Designing a minibinder against riboflavin kinase

The target is riboflavin kinase from the Patescibacteria group, possibly a single domain of it: MYQFSGRVITGEGRGKKIGFPTANIDNQSLNLNYGVYLVELLIGAEKTYYQGLLHFGPKKTFNDIISTEIFIDKFSKEIYGQNLKIKVVKKIRNIKKFKNLEDLIRQMNRDKEYLK

The starting binder: MTEEQEKLLEAFEKVLEEIKKEPSSPFYEIRLFRELKQYFEEAAEKGEVTLKLKGVKVILKSKEAIEKFWERMKKIYARVFGLKNV

Computed backbone of the complex, before any changes:
């Protein structure tokens, strides 16, 4: 089981206006193939695991910018600056380009179902 | 705006309203937006796109048309989720 840790950082250049961007992690040197993963994580010193979806890979719009972004289920508190300890549970898919809008929306809804 | 374009925007709003009704973390709303933004930016770079949603089909054949349509979708997204500066 692969595990890693990192600190939550705000989105640079625009985080001040938007409030709560995705939980971007300051660790992009993972021993992990690019993909979308189901994860479990501890936030700071908490002992209760949360579930999340990890997107690890290039952001096409910014050409070769690698991102480590985590979507944390059922968590609404501010977590900026906290350390996360992340367990990678399984890969649910590769990073995907979508040919039409309906497929994009369906895939996002399907990804979310892993968190129920 | 064509009739088909207006129908697609209406379908999009309904889909977002249904998504909003489900219990979800605030991060899902931001991630969905990022995926949509990437989709339309890639489409604009290509200069054409066929959009399909809820049985409505729209074909956009220029970067300018795609960017204008995305601006309308962003306004709907921001309204539904209460976001600023999207």
């Amino acid at each position: 089981m692969y595990q890693f840790s990192g600190r939550v950082i705000t989105g640079e250049g625009r985080g001040k206006k938007i409030g709560f961007p995705t939980a971007n992690i300051d660790n992009q040197s993972l021993n992990l193939n690019y993909g979308v993963y189901l994860v479990e994580l501890l936030i700071g010193a908490e002992k209760t695991y949360y579930q999340g979806l990890l997107h690890f890979g290039p952001k096409k719009t910014f050409n070769d910018i690698i991102s480590t972004e985590i979507f944390i289920d059922k968590f609404s508190k501010e977590i900026y600056g906290q350390n996360l300890k992340i367990k990678v549970v399984k890969k649910i898919r590769n990073i995907k380009k979508f040919k039409n809008l309906e497929d994009l929306i369906r895939q996002m809804n399907r990804d979310k179902e892993y968190l129920k | 705006m064509t009739e088909e374009q207006e129908k697609l925007l209406e379908a999009f709003e309904k889909v977002l309203e249904e998504i909003k009704k489900e219990p979800s973390s605030p991060f899902y709303e931001i991630r969905l937006f990022r995926e949509l933004k990437q989709y339309f930016e890639e489409a604009a770079e290509k200069g054409e796109v066929t959009l399909k949603l809820k049985g409505v089909k729209v074909i956009l054949k220029s970067k300018e048309a795609i960017e204008k349509f995305w601006e309308r979708m962003k306004k709907i997204y921001a309204r539904v989720f209460g976001l600023k500066n999207v």

None of these binders has been made or tested, so every structure and binding effect here is a computed prediction.

1. The baseline is the best binder so far, initially the starting design. Is asparagine in place of its Ile19, with leucine in place of its Glu42, a predicted upgrade? Ile19, on the first helix, grazes target Ile105, Asn109 and Lys112; Glu42, on the second, rests against target Lys60. Prediction: No, a large downgrade, and neither swap is kept. The variant has no reliable pose. Losing a nonpolar side chain at 19 or a negative charge near the lysine could be responsible.

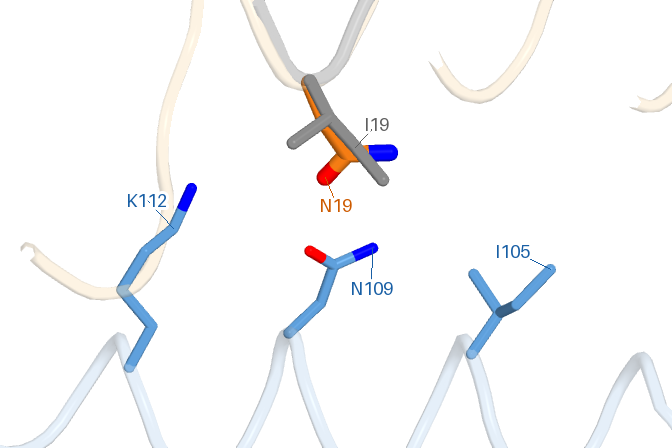
Asparagine in place of Ile19, overlaid on the baseline pose near target Ile105, Asn109 and Lys112, with the old side chain gray, the new one orange and target residues blue. Throughout, dashed lines are the polar contacts of just the one model drawn; only those that persist from model to model count as bonds in the text.

2. Will glutamate in place of Leu32 and aspartate in place of Glu35 strengthen modelled binding? Both old residues, on the second helix, lie against target Met108, and Glu35 also meets target Leu104. Prediction: No, it is much weaker, and the baseline stands. The binder cannot be placed with confidence. Burying a new charge and shortening a neighboring side chain probably suit this greasy patch poorly.

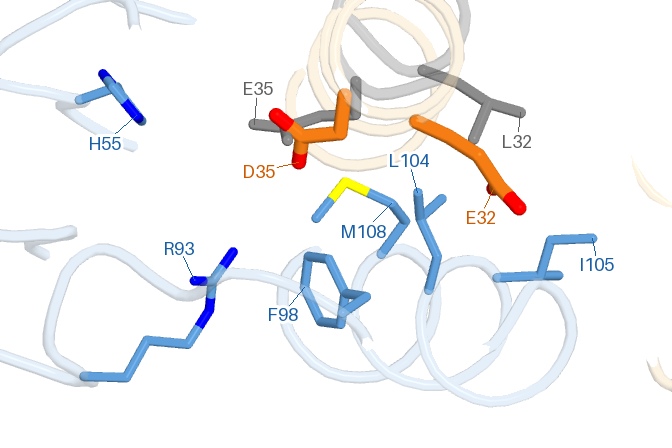
Glutamate at 32 and aspartate at 35, overlaid on the baseline pose near target Leu104 and Met108.

3. Does predicted binding rise with glutamate in place of Ile19 and phenylalanine in place of Thr50? Ile19 brushes target Ile105, Asn109 and Lys112, while Thr50, on the first strand, brushes target Lys99 and Asn100. Prediction: No, it falls sharply, and both swaps are dropped. No dependable pose emerges. Such light contacts explain little, though Ile19 may help hold the binder's own fold together.

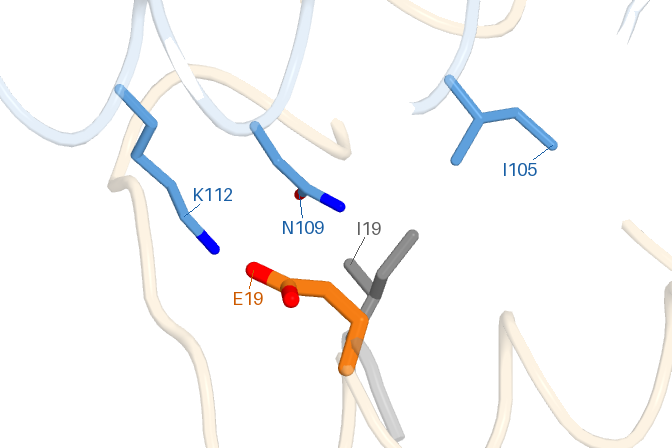
Glutamate at 19, overlaid on the baseline pose near target Ile105, Asn109 and Lys112.

4. What would you expect isoleucine in place of Phe27 and leucine in place of Phe40 to do to binding? On the second helix, Phe27 sits against target Phe71 and Ile72, and Phe40 just reaches target Leu101. Prediction: Probably nothing, so the baseline stays. Ile27 settles against target Leu38, Gln51, Gly52 and Leu53, while Leu40 makes no lasting contact. Elsewhere, binder Tyr28 hydrogen-bonds to the backbone of target Met108, binder Tyr39 packs against target Leu101, and binder Glu41 pairs with target Arg14. Gains and losses seem to cancel.

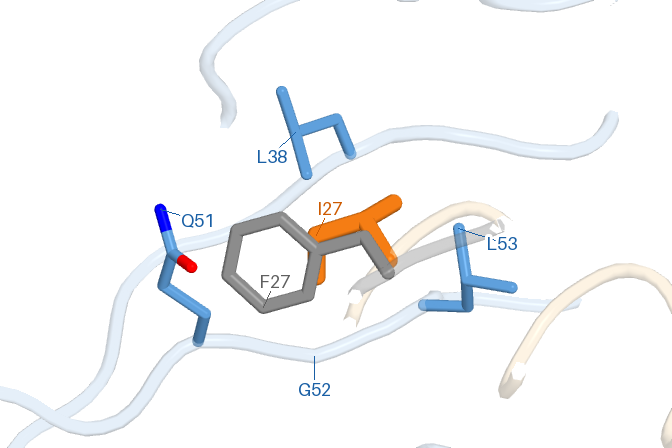
Isoleucine at 27 near target Leu38, Gln51, Gly52 and Leu53, with the old binder overlaid on the new pose.

5. Is binding predicted to be better or worse with glutamine in place of Glu22 and threonine in place of Tyr39? Glu22, in a loop, forms a salt bridge with target Lys112. Tyr39, on the second helix, lies against target Phe98, Asn100 and Leu104 and hydrogen-bonds to the backbone of target Leu101. Prediction: Worse, apparently, and the baseline holds. The pose is uncertain. Glutamine lacks the charge for a salt bridge, and threonine is probably too short to do the tyrosine's job.

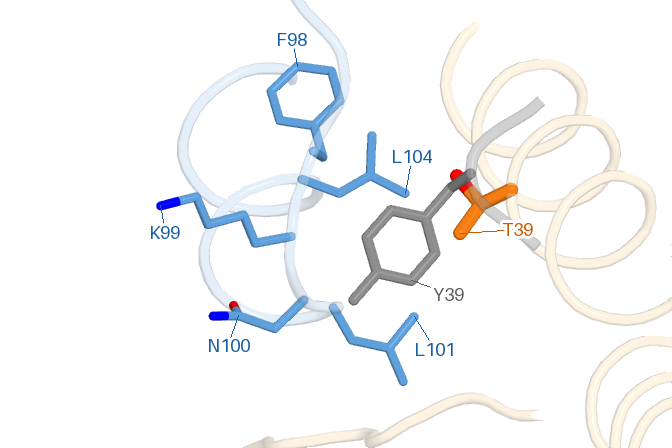
Threonine at 39 near target Phe98, Asn100, Leu101 and Leu104.

6. Is isoleucine in place of Pro26, with phenylalanine in place of Leu53, a predicted upgrade? Pro26, early in the second helix, has no regular target partner; Leu53, on the first strand, leans on target Glu102. Prediction: No, a sideways move that is not carried forward. Ile26 reaches target Phe20, and Phe53 touches target Leu101, Glu102 and Ile105. Both nonpolar side chains appear to fit, but the added contacts bring no clear gain.

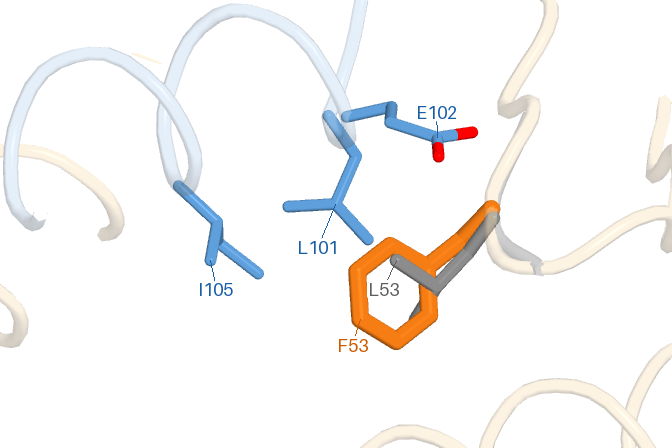
Phenylalanine at 53 near target Leu101, Glu102 and Ile105.

7. Will threonine in place of Tyr39 and phenylalanine in place of Lys52 strengthen modelled binding? Tyr39 covers target Phe98, Asn100 and Leu104 and bonds to the target Leu101 backbone. Lys52, on the first strand, makes a backbone-to-backbone hydrogen bond with target Glu102. Prediction: No, it is weaker, and the baseline remains. No trustworthy pose is found. A backbone bond need not depend on the side chain, so the missing tyrosine is the likelier cause.

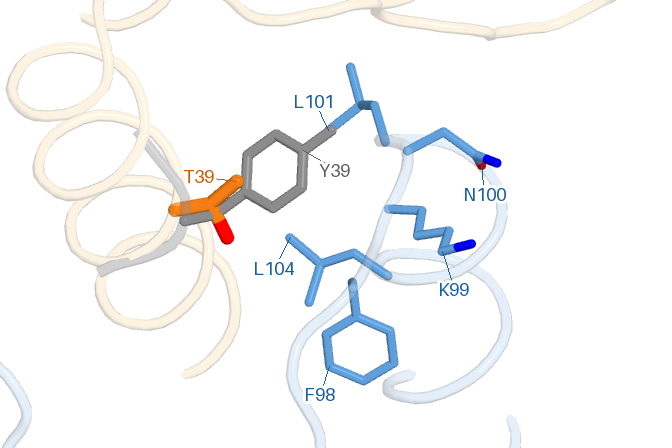
Threonine at 39 beside target Phe98, Asn100, Leu101 and Leu104.

8. Does predicted binding rise with glutamine in place of Thr50 and arginine in place of Leu53? Thr50 skims target Lys99 and Asn100, and Leu53 presses on target Glu102. Prediction: No, it falls steeply, and the variant is set aside. Its placement is unresolved. Arginine could in principle pair with the glutamate, but nearby target Leu101 and Ile105 may make a charge unwelcome.

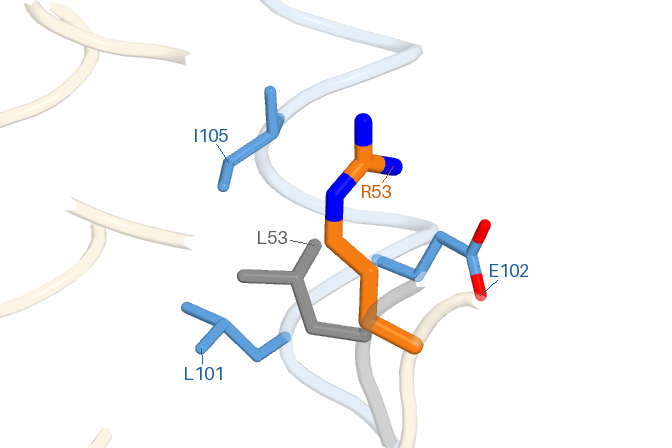
Arginine at 53, overlaid on the baseline pose near target Leu101, Glu102 and Ile105.

9. What would you expect threonine in place of Tyr39 and aspartate in place of Glu41 to do to binding? Tyr39 spans target Phe98, Asn100, Leu101 and Leu104; Glu41, on the same helix, has no consistent target contact. Prediction: Probably weaken it, leaving the baseline unchanged. The pose is again doubtful. Threonine at 39 has now lost ground alongside three different swaps, which suggests that the tyrosine's ring and reach matter.

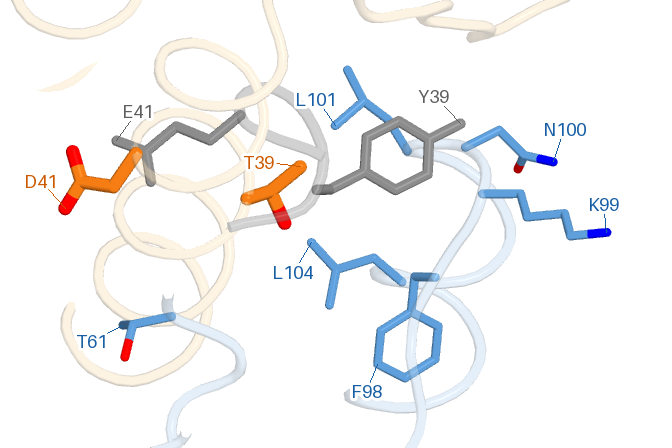
Threonine at 39 and aspartate at 41 near target Thr61, Phe98, Leu101 and Leu104.

10. Is binding predicted to be better or worse with leucine in place of Glu35 and tryptophan in place of Leu53? Glu35 lies across target Leu104 and Met108, and Leu53 meets target Glu102. Prediction: Far worse, apparently, so neither is retained. The model settles on no clear pose. Tryptophan may be too bulky where phenylalanine fitted, or position 35 may need its polar tip.

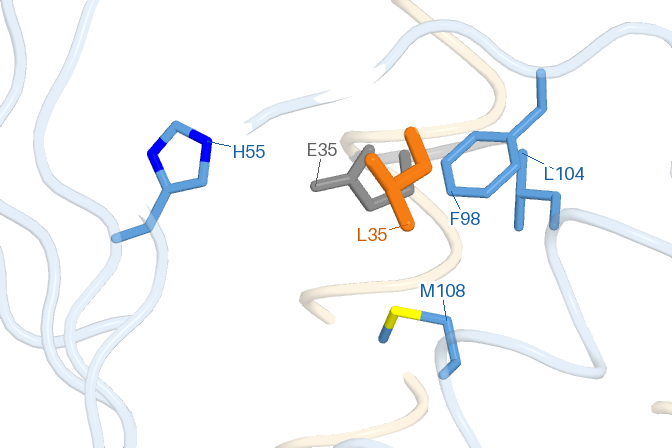
Leucine at 35 near target His55, Phe98, Leu104 and Met108.

11. Is asparagine in place of Pro26, with arginine in place of Tyr39, a predicted upgrade? Pro26 has no stable target contact, whereas Tyr39 nestles among target Phe98, Asn100, Leu101 and Leu104. Prediction: No, a major downgrade, and the baseline stays. There is no convincing pose. Arginine is long but not aromatic, and target Lys96, Lys97 and Lys99 may repel it.

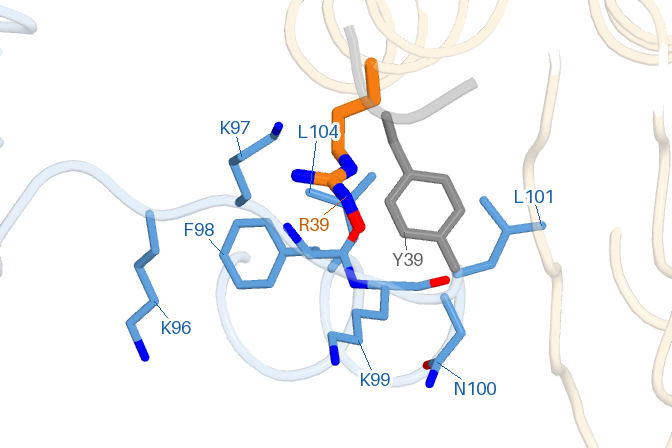
Arginine at 39 near target Lys97, Phe98, Lys99 and Leu104.

12. Will lysine in place of Phe12 and glutamine in place of Pro26 strengthen modelled binding? Phe12, on the first helix, lightly touches target Ile105; Pro26 has no fixed partner. Prediction: No, it is weaker, and both swaps are discarded. The pose is unreliable. The contacts do not explain this, though a charge at 12 might disturb the binder's core.

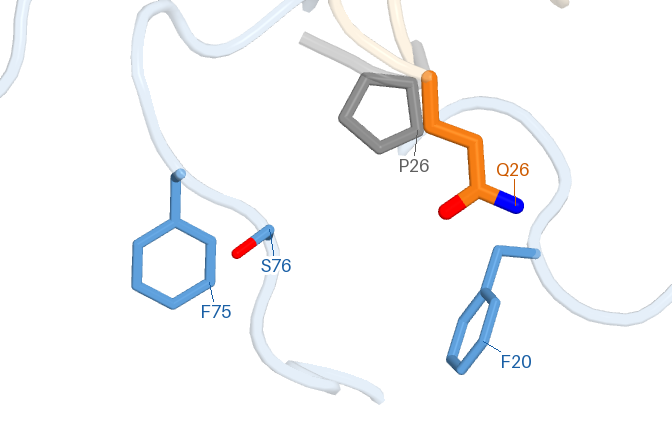
Glutamine at 26, overlaid on the baseline pose near target Phe20, Phe75 and Ser76.

13. Does predicted binding rise with glutamine in place of Leu32 and methionine in place of Leu53? These leucines rest on target Met108 and Glu102, respectively. Prediction: No, it falls a long way, and the baseline stands. No firm placement results. Methionine is a mild change, so suspicion falls on position 32, where both polar replacements accompany large losses.

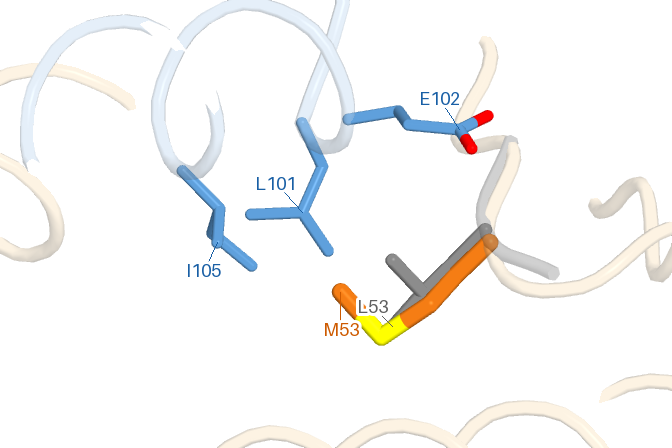
Methionine at 53, overlaid on the baseline pose near target Leu101, Glu102 and Ile105.

14. What would you expect leucine in place of Pro26 and glutamine in place of Leu36 to do to binding? Pro26 holds no steady contact, while Leu36, on the second helix, sits against target Leu104. Prediction: Probably weaken it greatly, so the baseline continues. The pose cannot be trusted. Since the similar isoleucine was tolerated at 26, breaking the leucine-to-leucine contact seems the likelier cause.

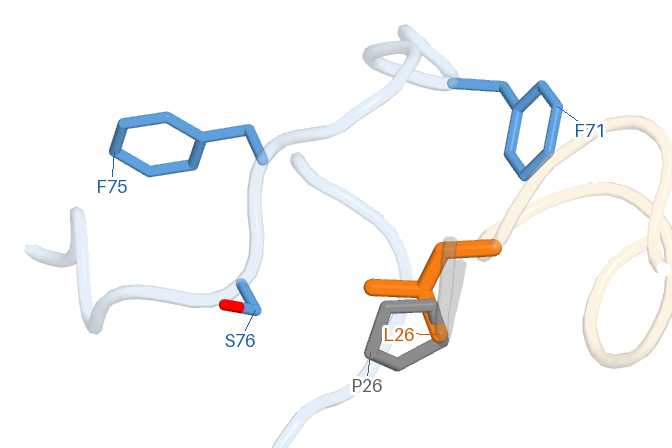
Leucine at 26, overlaid on the baseline pose near target Phe71, Phe75 and Ser76.

15. Is binding predicted to be better or worse with leucine in place of Glu35 and proline in place of Leu53? Glu35 contacts target Leu104 and Met108; Leu53 contacts target Glu102. Prediction: Much worse, apparently, and neither is kept. No credible pose appears. Proline may distort the strand that bonds to the target, though leucine at 35 was also part of an earlier large loss.

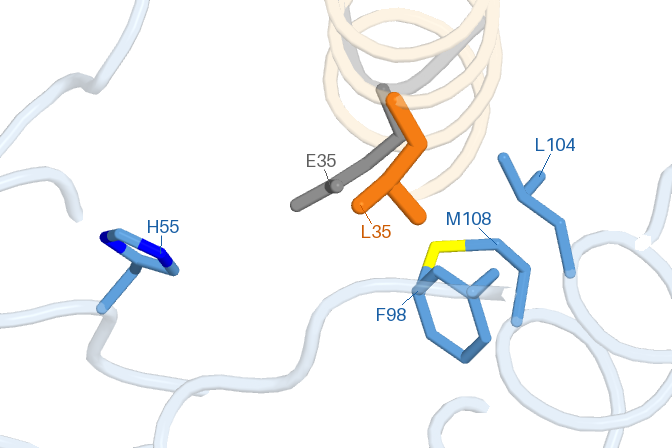
Leucine at 35, overlaid on the baseline pose near target His55, Phe98, Leu104 and Met108.

16. Is tyrosine in place of Phe12, with tryptophan in place of Leu36, a predicted upgrade? Phe12 grazes target Ile105, and Leu36 abuts target Leu104. Prediction: No, a steep downgrade that leaves the baseline alone. The binder's position is uncertain. Tryptophan may overfill a space suited to leucine, and the added hydroxyl at 12 could also contribute.

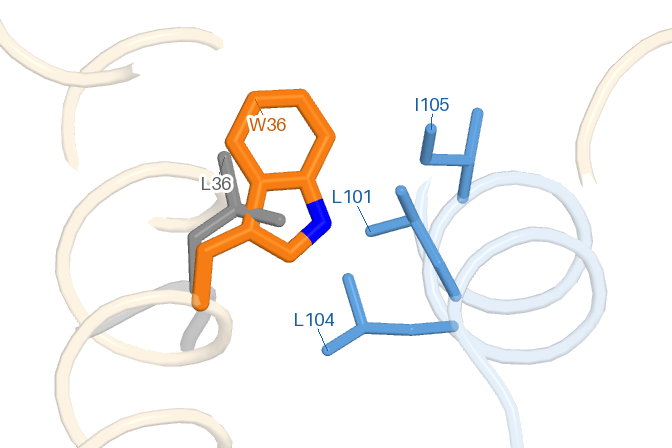
Tryptophan at 36, overlaid on the baseline pose near target Leu101, Leu104 and Ile105.

17. Will tryptophan in place of Tyr28 and tyrosine in place of Arg31 strengthen modelled binding? On the second helix, Tyr28 lies against target Met108 and Lys112 and hydrogen-bonds to target Asn109, while Arg31 only skims target His55. Prediction: Yes, it is much stronger, and this variant becomes the baseline. Trp28 covers the same target residues, without the bond to Asn109. Tyr31 fits among target Leu53, His55, Phe71, Met108 and Asp111, and hydrogen-bonds to His55, Asp111 and target Arg93. Binder Arg34 gains a salt bridge to target Glu12, and binder Lys54 a backbone hydrogen bond to target Glu102. A ring with a polar tip plausibly suits this partly greasy, partly polar pocket, but neither swap is tried alone.

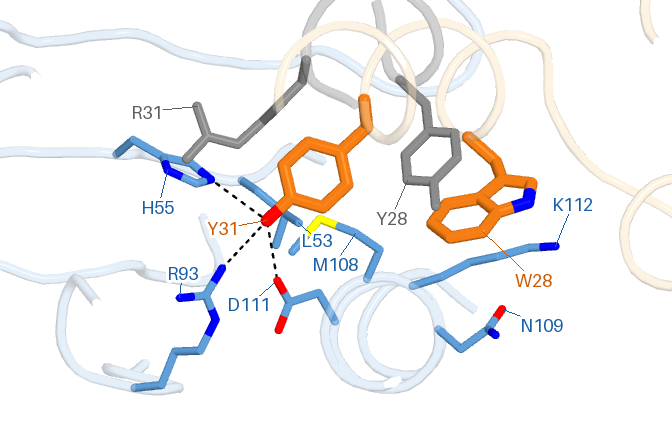
Tryptophan at 28 and tyrosine at 31 near target His55, Arg93, Met108, Asp111 and Lys112.

18. Does predicted binding rise with aspartate in place of Arg34 and tryptophan in place of Glu35? Arg34, on the second helix, forms salt bridges with target Glu12 and Glu69 and touches target Phe71. Glu35 now pairs with target Lys60 besides contacting target Leu104 and Met108. Prediction: No, it falls, and the baseline from variant 17 stays. Asp34 still touches Phe71 but puts a negative charge near Glu69. Trp35 meets target Phe98 and Leu104, giving up Lys60 and Met108. Binder Trp28 gains target Asp111, while binder Met73 loses target Leu101. Charge repulsion and the lost pairing with Lys60 probably outweigh the new packing.

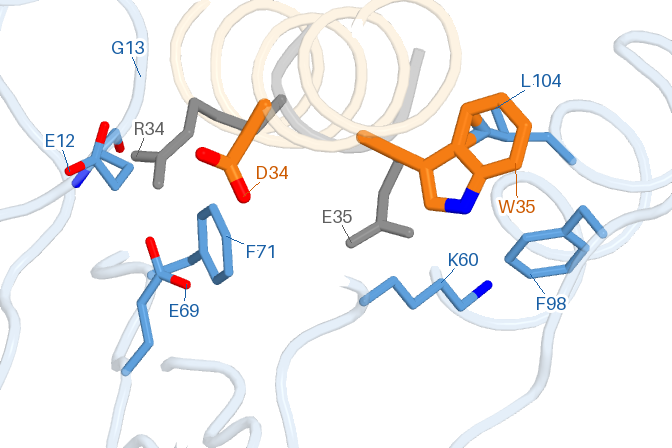
Aspartate at 34 and tryptophan at 35 near target Glu12, Lys60, Glu69, Phe98 and Leu104.

19. What would you expect leucine in place of Ile30 and lysine in place of Arg34 to do to binding? Ile30, on the second helix, rests on target Phe20; Arg34 pairs with target Glu12 and Glu69 and touches target Phe71. Prediction: Probably strengthen it, and both swaps are kept. Leu30 stays on Phe20 and Lys34 on Phe71, but both salt bridges disappear, as does the backbone bond from binder Lys54 to target Glu102. The contacts do not account for the gain, although leucine generally favors a helix more than isoleucine does.

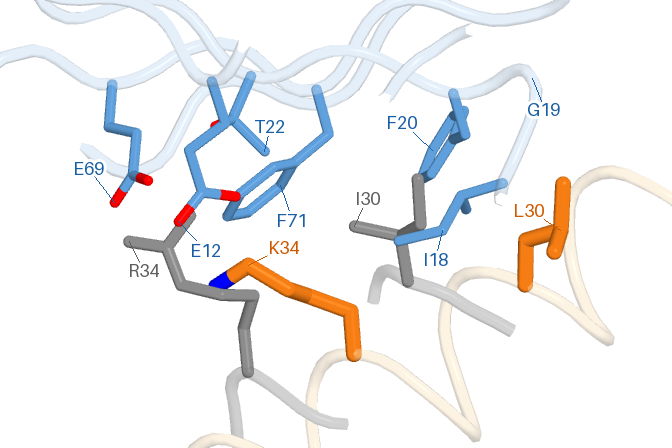
Leucine at 30 and lysine at 34 near target Glu12, Phe20, Glu69 and Phe71.

The best design overall is variant 19, which carries Trp28, Leu30, Tyr31 and Lys34, has a confidently modelled interface and is predicted to bind far better than the start: MTEEQEKLLEAFEKVLEEIKKEPSSPFWELYLFKELKQYFEEAAEKGEVTLKLKGVKVILKSKEAIEKFWERMKKIYARVFGLKNV

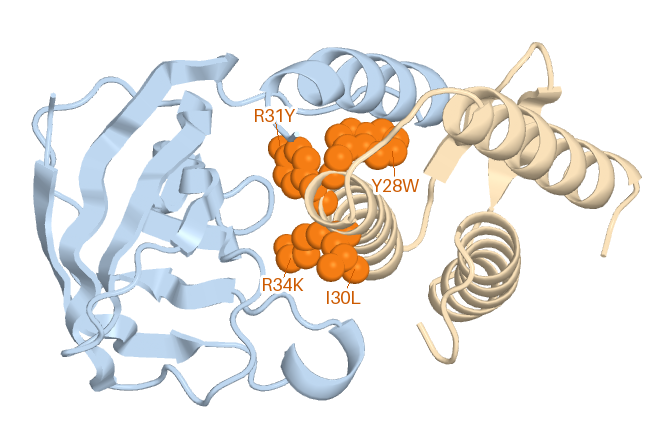
The whole final complex, with the target pale blue, the binder pale orange and side chains that differ from the start as orange spheres.

Against this target, the predictions favor an interface carried by the binder's second helix. They favor tryptophan at 28, against target Met108, Lys112 and Leu115, together with tyrosine at 31, packed into the neighboring pocket and hydrogen-bonded to target His55 and Arg93. Leucines at 32 and 36 suit target Met108 and Leu104, glutamate at 35 pairs with target Lys60, and tyrosine at 39 reaches the backbone of target Leu101. Nonpolar side chains suit 27 and 30, while lysine serves at 34 without a salt bridge. In support, binder Phe12 and Val15 meet target Ile105, and the strand at 52 and 53 lies against target Glu102, with leucine or phenylalanine tolerated at 53.

Since every swap came paired with another, individual effects remain inferences. The predictions argue against polar residues at 19, 32 or 36, extra bulk at 36, replacing Glu35 or Tyr39, a negative charge at 34, and arginine or proline at 53.